The target is a WXG100 family type VII secretion target from a Planctomycetaceae bacterium.

Target sequence: MPQAIADPEELKRFASLLKQFNTDLVDRTNAMASQLESLSVTWRDQENKKFVEQFTEQLKGINRLVEVNDAYIPFLVRKAARLEEYLQQRFRDGDRFGSCRSRTRCGSRKITRMMRGERLT

Starting minibinder: DKDRRKKFFRLMFSFMEELADLFETFLRKLGDPEDLDEFKKEAKAIKKEMEKAADDGDTDGMLAAWNKVNKFQAKMMSKMLS

Modelled complex:
């Protein structure tokens, strides 16, 4: 992992990218498993059975990889949060620009608050 | 049977291409050019091996190439999470 991922915003970006990667991987793996199952029902040659079995074990390995990624994402999010708290503490002592970087001034926070607080569900 | 075997090989090749695209996109954004270049070289070699096995109808060759895909993927994931 590159050393540049010590920045809280880069850690959050990496976690988001990893989540997108994980979601895409699951979707494509499930689609592949479904196609393999459909094809293997009509293919009863014993040689092809060994091939299909080996391919199926590979897909199971991918699912285990997905589980590892899913566990790692919350860790990255917590690490980013702890790093932000550390930086805020140092900046608070040194008269910082916290209001500019605050949650209320980030463009995405306005959208998130609107969708969550005013969903009317 | 040969037609169904070609369908399996095409499915495996397509999936390997999708995996390679996902990993490449992810590695490019992490920004180590040596890791990305190494990934591209190995992925290209495996793809060529899979194409040859598919053209020849070589089941053992295709299974060997697929095993390389699995090992390569595990290696890349270990690097990504380290």
């Amino acid at each position: 992992m590159p050393q540049a991922i010590a920045d809280p915003e880069e850690l959050k970006r990496f976690a988001s990218l990893l989540k997108q990667f994980n979601t895409d991987l699951v979707d494509r793996t499930n689609a592949m498993a479904s196609q393999l199952e459909s094809l293997s029902v009509t293919w009863r040659d014993q040689e092809n059975k060994k091939f299909v079995e080996q391919f199926t074990e590979q897909l199971k390995g991918i699912n285990r990889l997905v589980e590892v990624n899913d566990a790692y994402i919350p860790f990255l999010v917590r690490k980013a949060a702890r790093l932000e708290e550390y930086l805020q503490q140092r900046f608070r002592d040194g008269d910082r620009f916290g209001s500019c970087r605050s949650r209320t001034r980030c463009g995405s926070r306005k959208i998130t608050r609107m969708m969550r607080g005013e969903r009317l569900t | 049977d040969k037609d169904r075997r070609k369908k399996f090989f095409r499915l495996m090749f397509s999936f390997m291409e999708e995996l390679a695209d996902l990993f490449e996109t992810f590695l490019r954004k992490l920004g180590d050019p040596e890791d990305l270049d190494e990934f591209k070289k190995e992925a290209k070699a495996i793809k060529k091996e899979m194409e040859k096995a598919a053209d020849d109808g070589d089941t053992d060759g295709m299974l060997a190439a697929w095993n390389k895909v699995n090992k390569f993927q595990a290696k890349m994931m270990s690097k990504m999470l380290s």

Every structure and every verdict on binding here comes from computation, not measurement.

## Step 1: positions 5 and 23

The starting design, the first incumbent, receives proline in place of Arg5 and lysine in place of Phe23. Arg5 lies against target Trp43 and forms a salt bridge with target Glu47, while Phe23 touches target Phe21.

The variant is expected to be a much weaker binder. It cannot be placed reliably on the target, so its contacts are unknown. Proline may disrupt the first helix, and lysine removes an aromatic contact; either could be responsible.

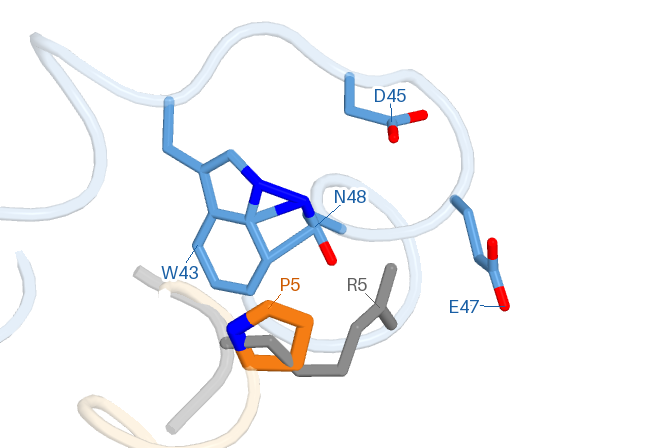
Proline in place of Arg5, overlaid on the earlier pose near target Trp43 and Glu47, with the old side chain gray, the new one orange and target residues blue. Dashes in these pictures mark polar contacts in a single prediction; the text goes by what most predictions agree on, which may be fewer bonds.

## Step 2: positions 11, 22 and 82

The binder takes proline in place of Leu11, tyrosine in place of Leu22 and glutamate in place of Ser82. On the target, Leu11 meets Met32 and Gln35, Leu22 covers Phe21, Asp24 and Leu25, and Ser82 has no lasting partner.

The modelled interface deteriorates. The binder repositions, Pro11 only grazes the old partners, and Glu82 stays free. Tyr22 keeps target Phe21, reaches Leu65 and hydrogen-bonds to Asn69. A proline within the helix is a plausible, unisolated cause.

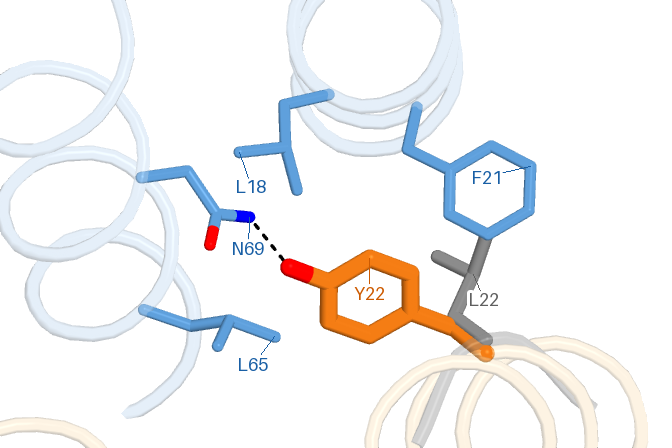
Tyrosine in place of Leu22 near target Phe21, Leu65 and Asn69, with the old binder overlaid on the new pose.

## Step 3: position 77

The edit is phenylalanine in place of Met77, a third-helix residue that rests on target Leu65.

This comes out ahead in the prediction and becomes the incumbent. Phe77 keeps target Leu65 and adds Ile62. The broad, rigid ring probably covers this hydrophobic patch better than a flexible methionine.

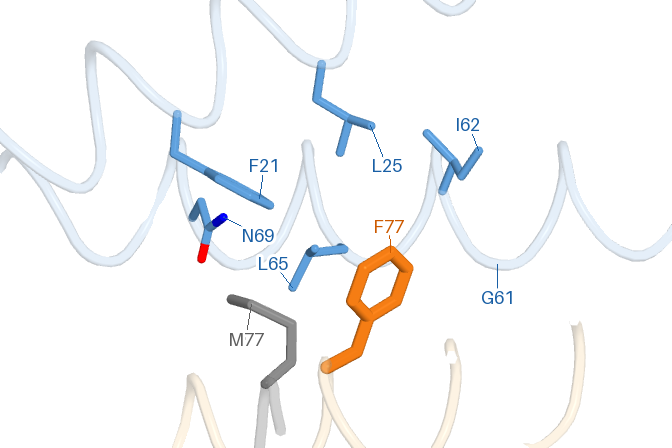
Phenylalanine in place of Met77, beside target Ile62 and Leu65.

## Step 4: position 15

Next comes tyrosine in place of Phe15, whose ring sits among target Thr29, Met32, Phe55, Gln58 and Ile62.

The edit is expected to hurt and is dropped. Tyr15 hydrogen-bonds to target Thr29 and trades Phe55 and Gln58 for Arg28 and Leu59. That bond may not repay the cost of bringing a hydroxyl out of water into a largely nonpolar site.

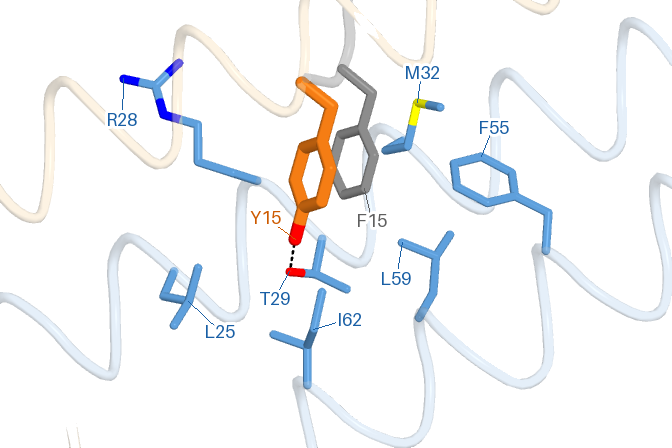
Tyrosine in place of Phe15, among target Thr29, Met32, Leu59 and Ile62.

## Step 5: positions 19, 22 and 82

This step puts glutamate in place of Leu19, methionine in place of Leu22 and alanine in place of Ser82. Leu19 brushes target Leu25 and Gln58, Leu22 covers target Phe21, Asp24 and Leu25, and Ser82 skims the target's N-terminus.

The combination is predicted to diminish binding, so the incumbent stays. In an altered pose, Met22 retains only target Phe21, Glu19 lies loosely by target Phe21, Leu25 and Arg28, and Ala82 is free. Thinner coverage and a charge beside hydrophobic residues could both contribute.

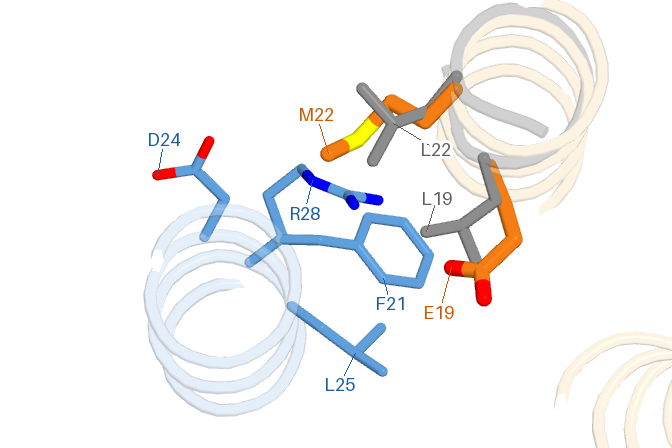
Methionine in place of Leu22 and glutamate in place of Leu19 near target Phe21 and Leu25, with the old binder overlaid on the new pose.

## Step 6: positions 8, 15 and 22

The edits are tyrosine in place of Phe8, tyrosine in place of Phe15 and arginine in place of Leu22. Phe8 nestles among target Leu36, Leu39, Trp43 and Phe51; the others occupy the sites around target Met32 and Phe21, respectively.

The variant falls behind in the prediction. Tyr8 keeps its neighbours and adds target Val52, but Tyr15 holds only target Met32. Arg22 pairs with target Asp24 while approaching the like-charged Arg28. Since Tyr15 is unfavorable alone, Tyr8 cannot be judged.

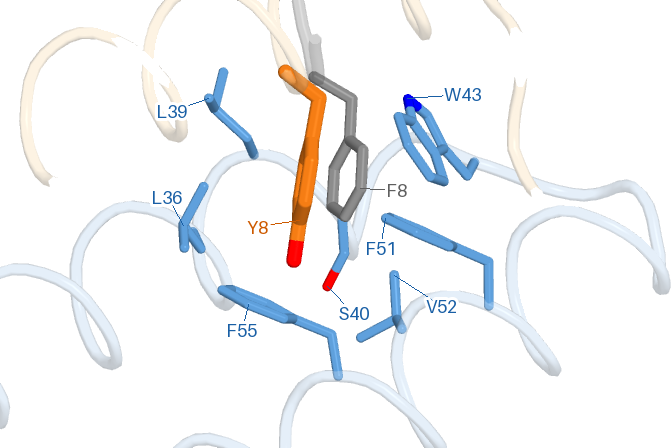
Tyrosine in place of Phe8, among target Leu36, Leu39, Trp43 and Phe51.

## Step 7: positions 26, 69 and 82

Here the binder has tyrosine in place of Phe26, isoleucine in place of Val69 and glutamate in place of Ser82. Phe26 spans target Leu17, Leu18 and Phe21. Val69 grazes target Gln58, and Ser82 the target's N-terminus.

The modelled interface deteriorates sharply. Tyr26 keeps only target Phe21, while Ile69 and Glu82 remain marginal. A hydroxyl displacing the ring from the target's leucines is a likely, though unisolated, explanation.

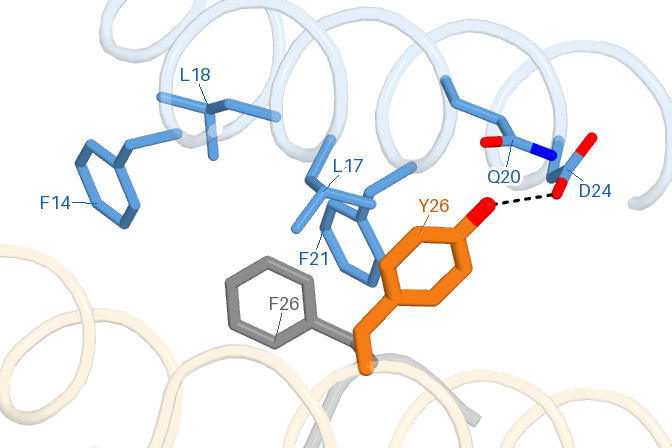
Tyrosine in place of Phe26, near target Leu17, Leu18 and Phe21.

## Step 8: positions 21, 26 and 30

This variant carries glutamate in place of Asp21, tyrosine in place of Phe26 and phenylalanine in place of Leu30. Asp21 forms a salt bridge with target Arg28, Phe26 spans target Leu17, Leu18 and Phe21, and Leu30 touches target Phe14.

It is expected to be a weaker binder. The salt bridge disappears, and Tyr26 and Phe30 both touch only target Phe14. Tyr26 again misses the leucines, suggesting that this patch prefers a wholly nonpolar ring.

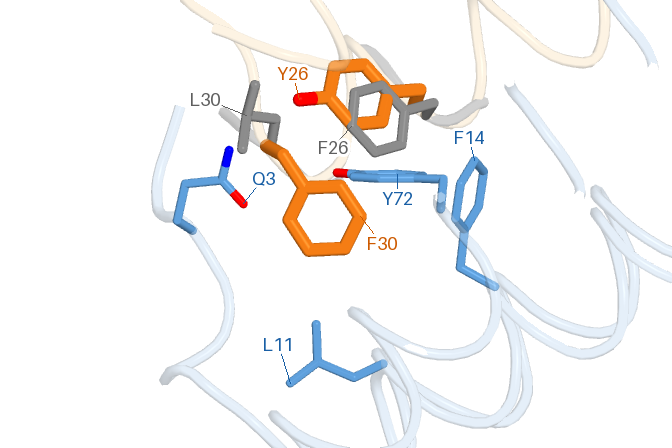
Tyrosine in place of Phe26 and phenylalanine in place of Leu30 near target Phe14, with the old binder overlaid on the new pose.

## Step 9: positions 15 and 63

Tyrosine in place of Phe15, in the site around target Met32, now accompanies isoleucine in place of Leu63, which rests on target Phe51.

The pair comes out far behind in the prediction. The binder moves, Tyr15 makes the same contacts as in step 4, and Ile63 still touches target Phe51. The loss exceeds that of Tyr15 alone, so isoleucine probably adds a cost, perhaps because branching near the backbone suits a helix less well.

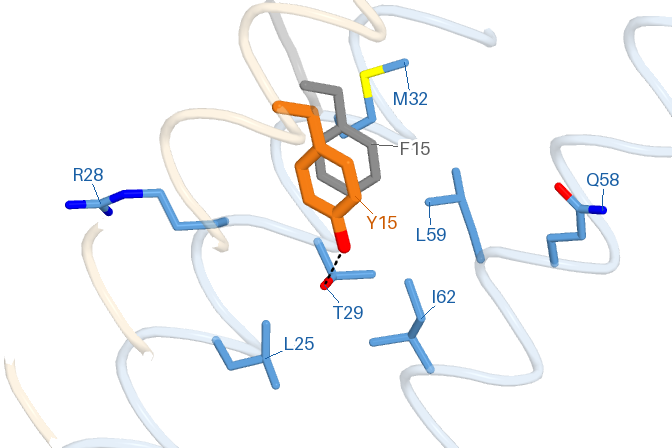
Tyrosine in place of Phe15, near target Arg28, Thr29 and Met32.

## Step 10: positions 4, 30 and 81

The binder receives tyrosine in place of each of Arg4, Leu30 and Leu81. Arg4 touches target Thr42 and Trp43 and hydrogen-bonds to the Thr42 backbone. Leu30 meets target Phe14, and Leu81 meets target Leu65 and Val68.

Together they are expected to hurt. Tyr4 loses the hydrogen bond but adds target Leu39, Tyr30 adds target Leu17, and Tyr81 swaps its partners for target Tyr72. These mixed changes point to no clear cause.

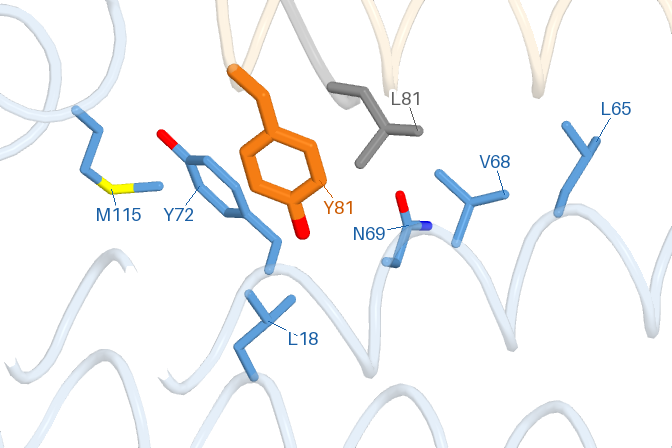
Tyrosine in place of Leu81, near target Leu65, Val68 and Tyr72.

## Step 11: position 21

The sole edit is glutamate in place of Asp21, a salt-bridge partner of target Arg28.

Predicted binding is essentially unchanged, and the incumbent stays. Glu21 keeps the bridge, so either acid seems to serve, and this edit alone is unlikely to explain step 8.

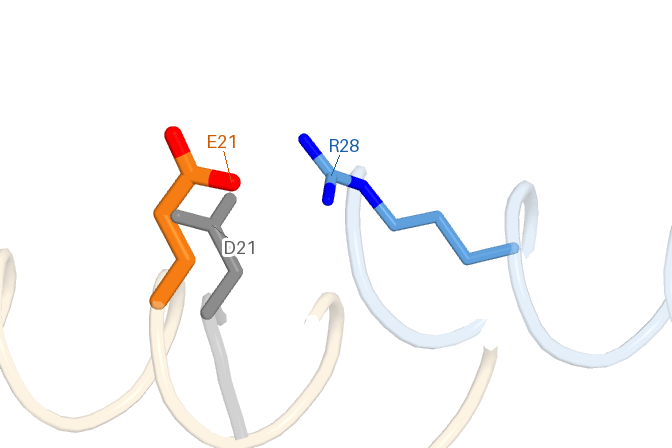
Glutamate in place of Asp21, beside target Arg28.

## Step 12: positions 7, 22 and 66

The step combines alanine in place of Lys7, arginine in place of Leu22 and serine in place of Trp66. Lys7 brushes target Leu39, Leu22 covers target Phe21, Asp24 and Leu25, and Trp66 lies along target Gln54 and Gln58.

These edits are predicted to diminish binding greatly. The binder settles differently, with Ala7 free and Ser66 scarcely reaching target Phe55 and Gln58. Arg22 pairs with target Asp24 but leaves Phe21 and Leu25. Lost nonpolar surface at positions 22 and 66 probably matters.

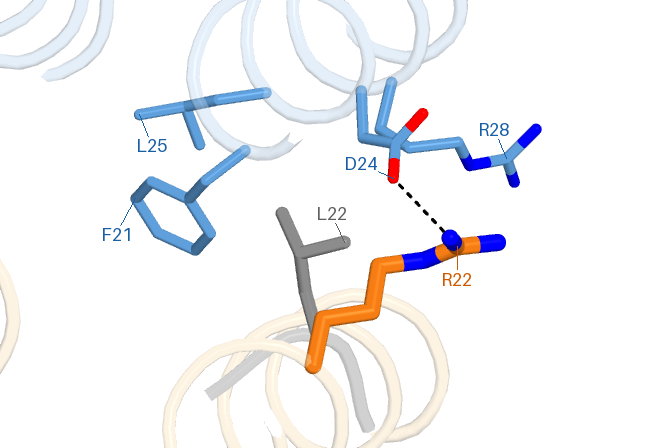
Arginine in place of Leu22, near target Phe21, Asp24 and Leu25.

## Step 13: positions 4, 7 and 70

The edits are methionine in place of Arg4, arginine in place of Lys7 and arginine in place of Asn70. Arg4 engages target Thr42 and Trp43, Lys7 brushes target Leu39, and Asn70 grazes target Gln54 and Gln58.

The modelled interface improves, and all three edits pass into the new incumbent. In an adjusted pose, Met4 lies against target Leu39 and Trp43, Arg7 against Leu39, and Arg70 against Gly61. Closer coverage of Leu39 may contribute, but Tyr4 also reached it in step 10, and no edit can be credited individually.

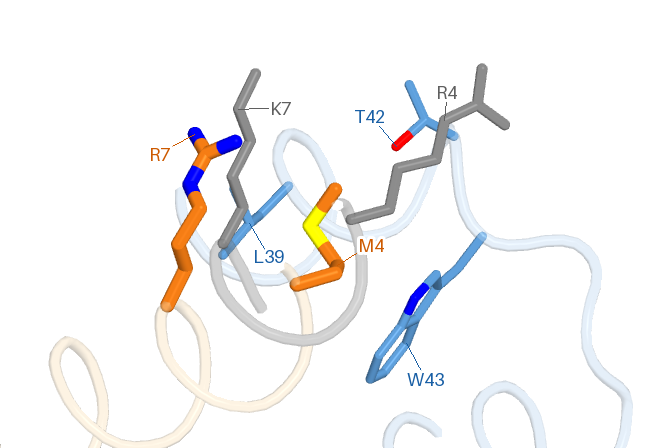
Methionine in place of Arg4 and arginine in place of Lys7, near target Leu39, Thr42 and Trp43.

## Step 14: positions 15 and 23

The binder takes leucine in place of Phe15 and tyrosine in place of Phe23. Phe15 now contacts target Arg28, Thr29, Met32 and Leu59, and Phe23 touches target Phe21.

A much weaker binder is expected, and no dependable bound structure emerges. Leucine may underfill the site, or the hydroxyl of Tyr23 may be unwelcome, but there are no contacts to decide between them.

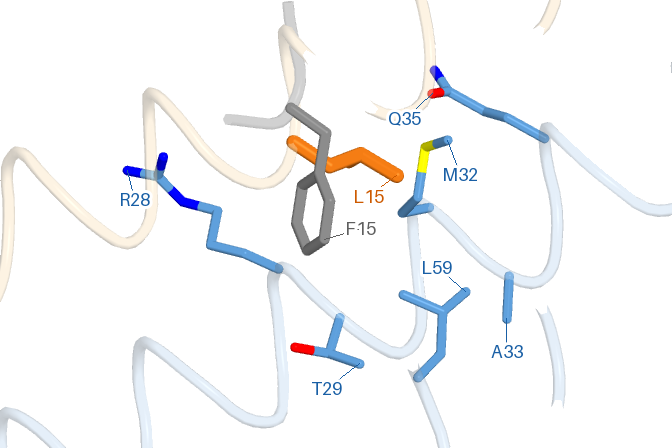
Leucine in place of Phe15, overlaid on the earlier pose near target Thr29, Met32 and Leu59.

## Step 15: positions 63 and 73

This step puts arginine in place of Leu63 and methionine in place of Gln73. Leu63 touches target Phe51, Gln54 and Phe55, with a backbone hydrogen bond to Gln58. Gln73 touches target Ile62 and Leu65 and hydrogen-bonds to the Ile62 backbone.

The pair is predicted to boost binding and is carried forward. Arg63 keeps only target Phe51, and Met73 only target Ile62, so their own contacts do not explain the gain. It may arise elsewhere, as binder Phe8, Phe15 and Leu22 pick up target Phe55, Ile62 and Leu25, respectively.

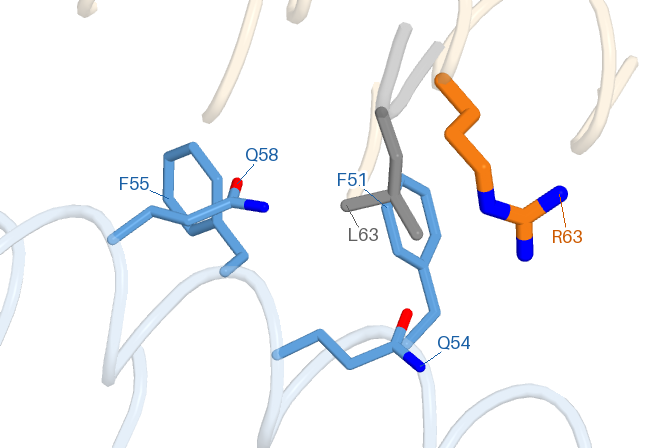
Arginine in place of Leu63, near target Phe51, Gln54 and Phe55.

## Step 16: position 22

Arginine in place of Leu22 is tried alone, where the leucine covers target Phe21, Asp24 and Leu25.

The edit is expected to hurt badly. Arg22 forms a salt bridge with target Asp24, but abandons Phe21 and Leu25 and presses against the positive Arg28. The bridge apparently cannot offset lost hydrophobic contact and charge repulsion.

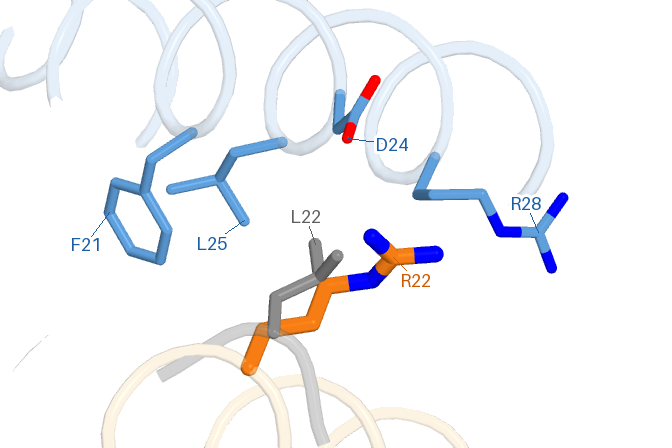
Arginine in place of Leu22, near target Asp24 and Arg28.

## Step 17: positions 9, 23 and 30

The edits are tyrosine in place of Phe9, leucine in place of Phe23 and arginine in place of Leu30. The old residues touch target Phe51, Phe21 and Phe14, respectively.

The variant comes out behind in the prediction. Tyr9 leaves target Phe51 to hydrogen-bond with Asn48, while Leu23 and Arg30 keep their partners. Binder Met73 and Phe77 also lose contacts. Poorer nonpolar coverage is a plausible shared cause.

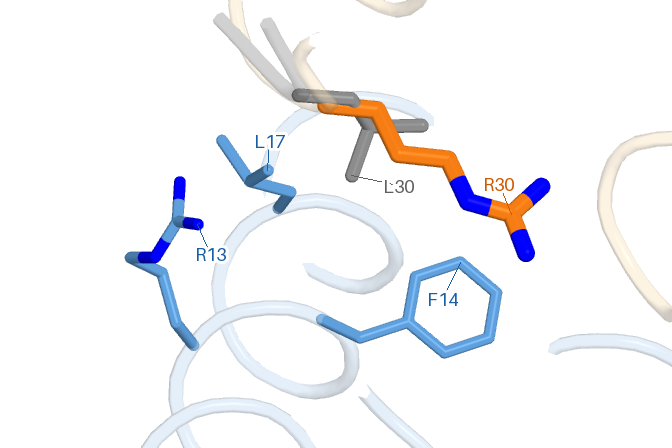
Arginine in place of Leu30, near target Arg13, Phe14 and Leu17.

## The resulting design

The best design is the incumbent from step 15, carrying Met4, Arg7, Arg63, Arg70, Met73 and Phe77. Its interface is modelled with confidence, and it is expected to be a much stronger binder than the starting design.

Final sequence: DKDMRKRFFRLMFSFMEELADLFETFLRKLGDPEDLDEFKKEAKAIKKEMEKAADDGDTDGMRAAWNKVRKFMAKMFSKMLS

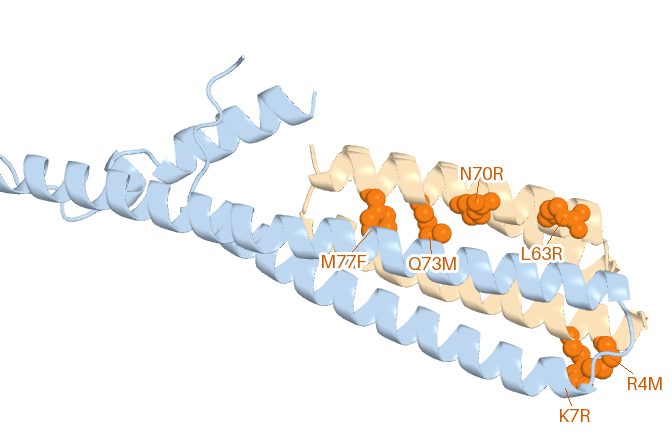
The final complex, with the target pale blue, the binder pale orange and side chains that differ from the start as orange spheres.

The predictions favor a long nonpolar face against the target's helices. On the binder's first helix, Phe8 fills the site around target Leu36, Trp43 and Phe51, Phe15 sits by target Met32, Leu59 and Ile62, Leu22 covers target Phe21 and Leu25, and Phe26 spans target Phe14, Leu17, Leu18 and Phe21. On its third helix, Trp66 meets target Phe55, and Phe77 reaches target Phe21, Leu25 and Leu65.

Single edits give the firmest evidence, favoring phenylalanine at binder positions 15 and 77 and leucine at 22, with either acid at 21 facing target Arg28. Grouped edits support methionine at 4 and 73 and arginine at 7, 63 and 70, and argue for keeping phenylalanine at 23 and 26. The predictions discourage proline in the first helix, hydroxyls on the rings at 15 and 26, and arginine at 22, where a new salt bridge comes at the expense of hydrophobic contact.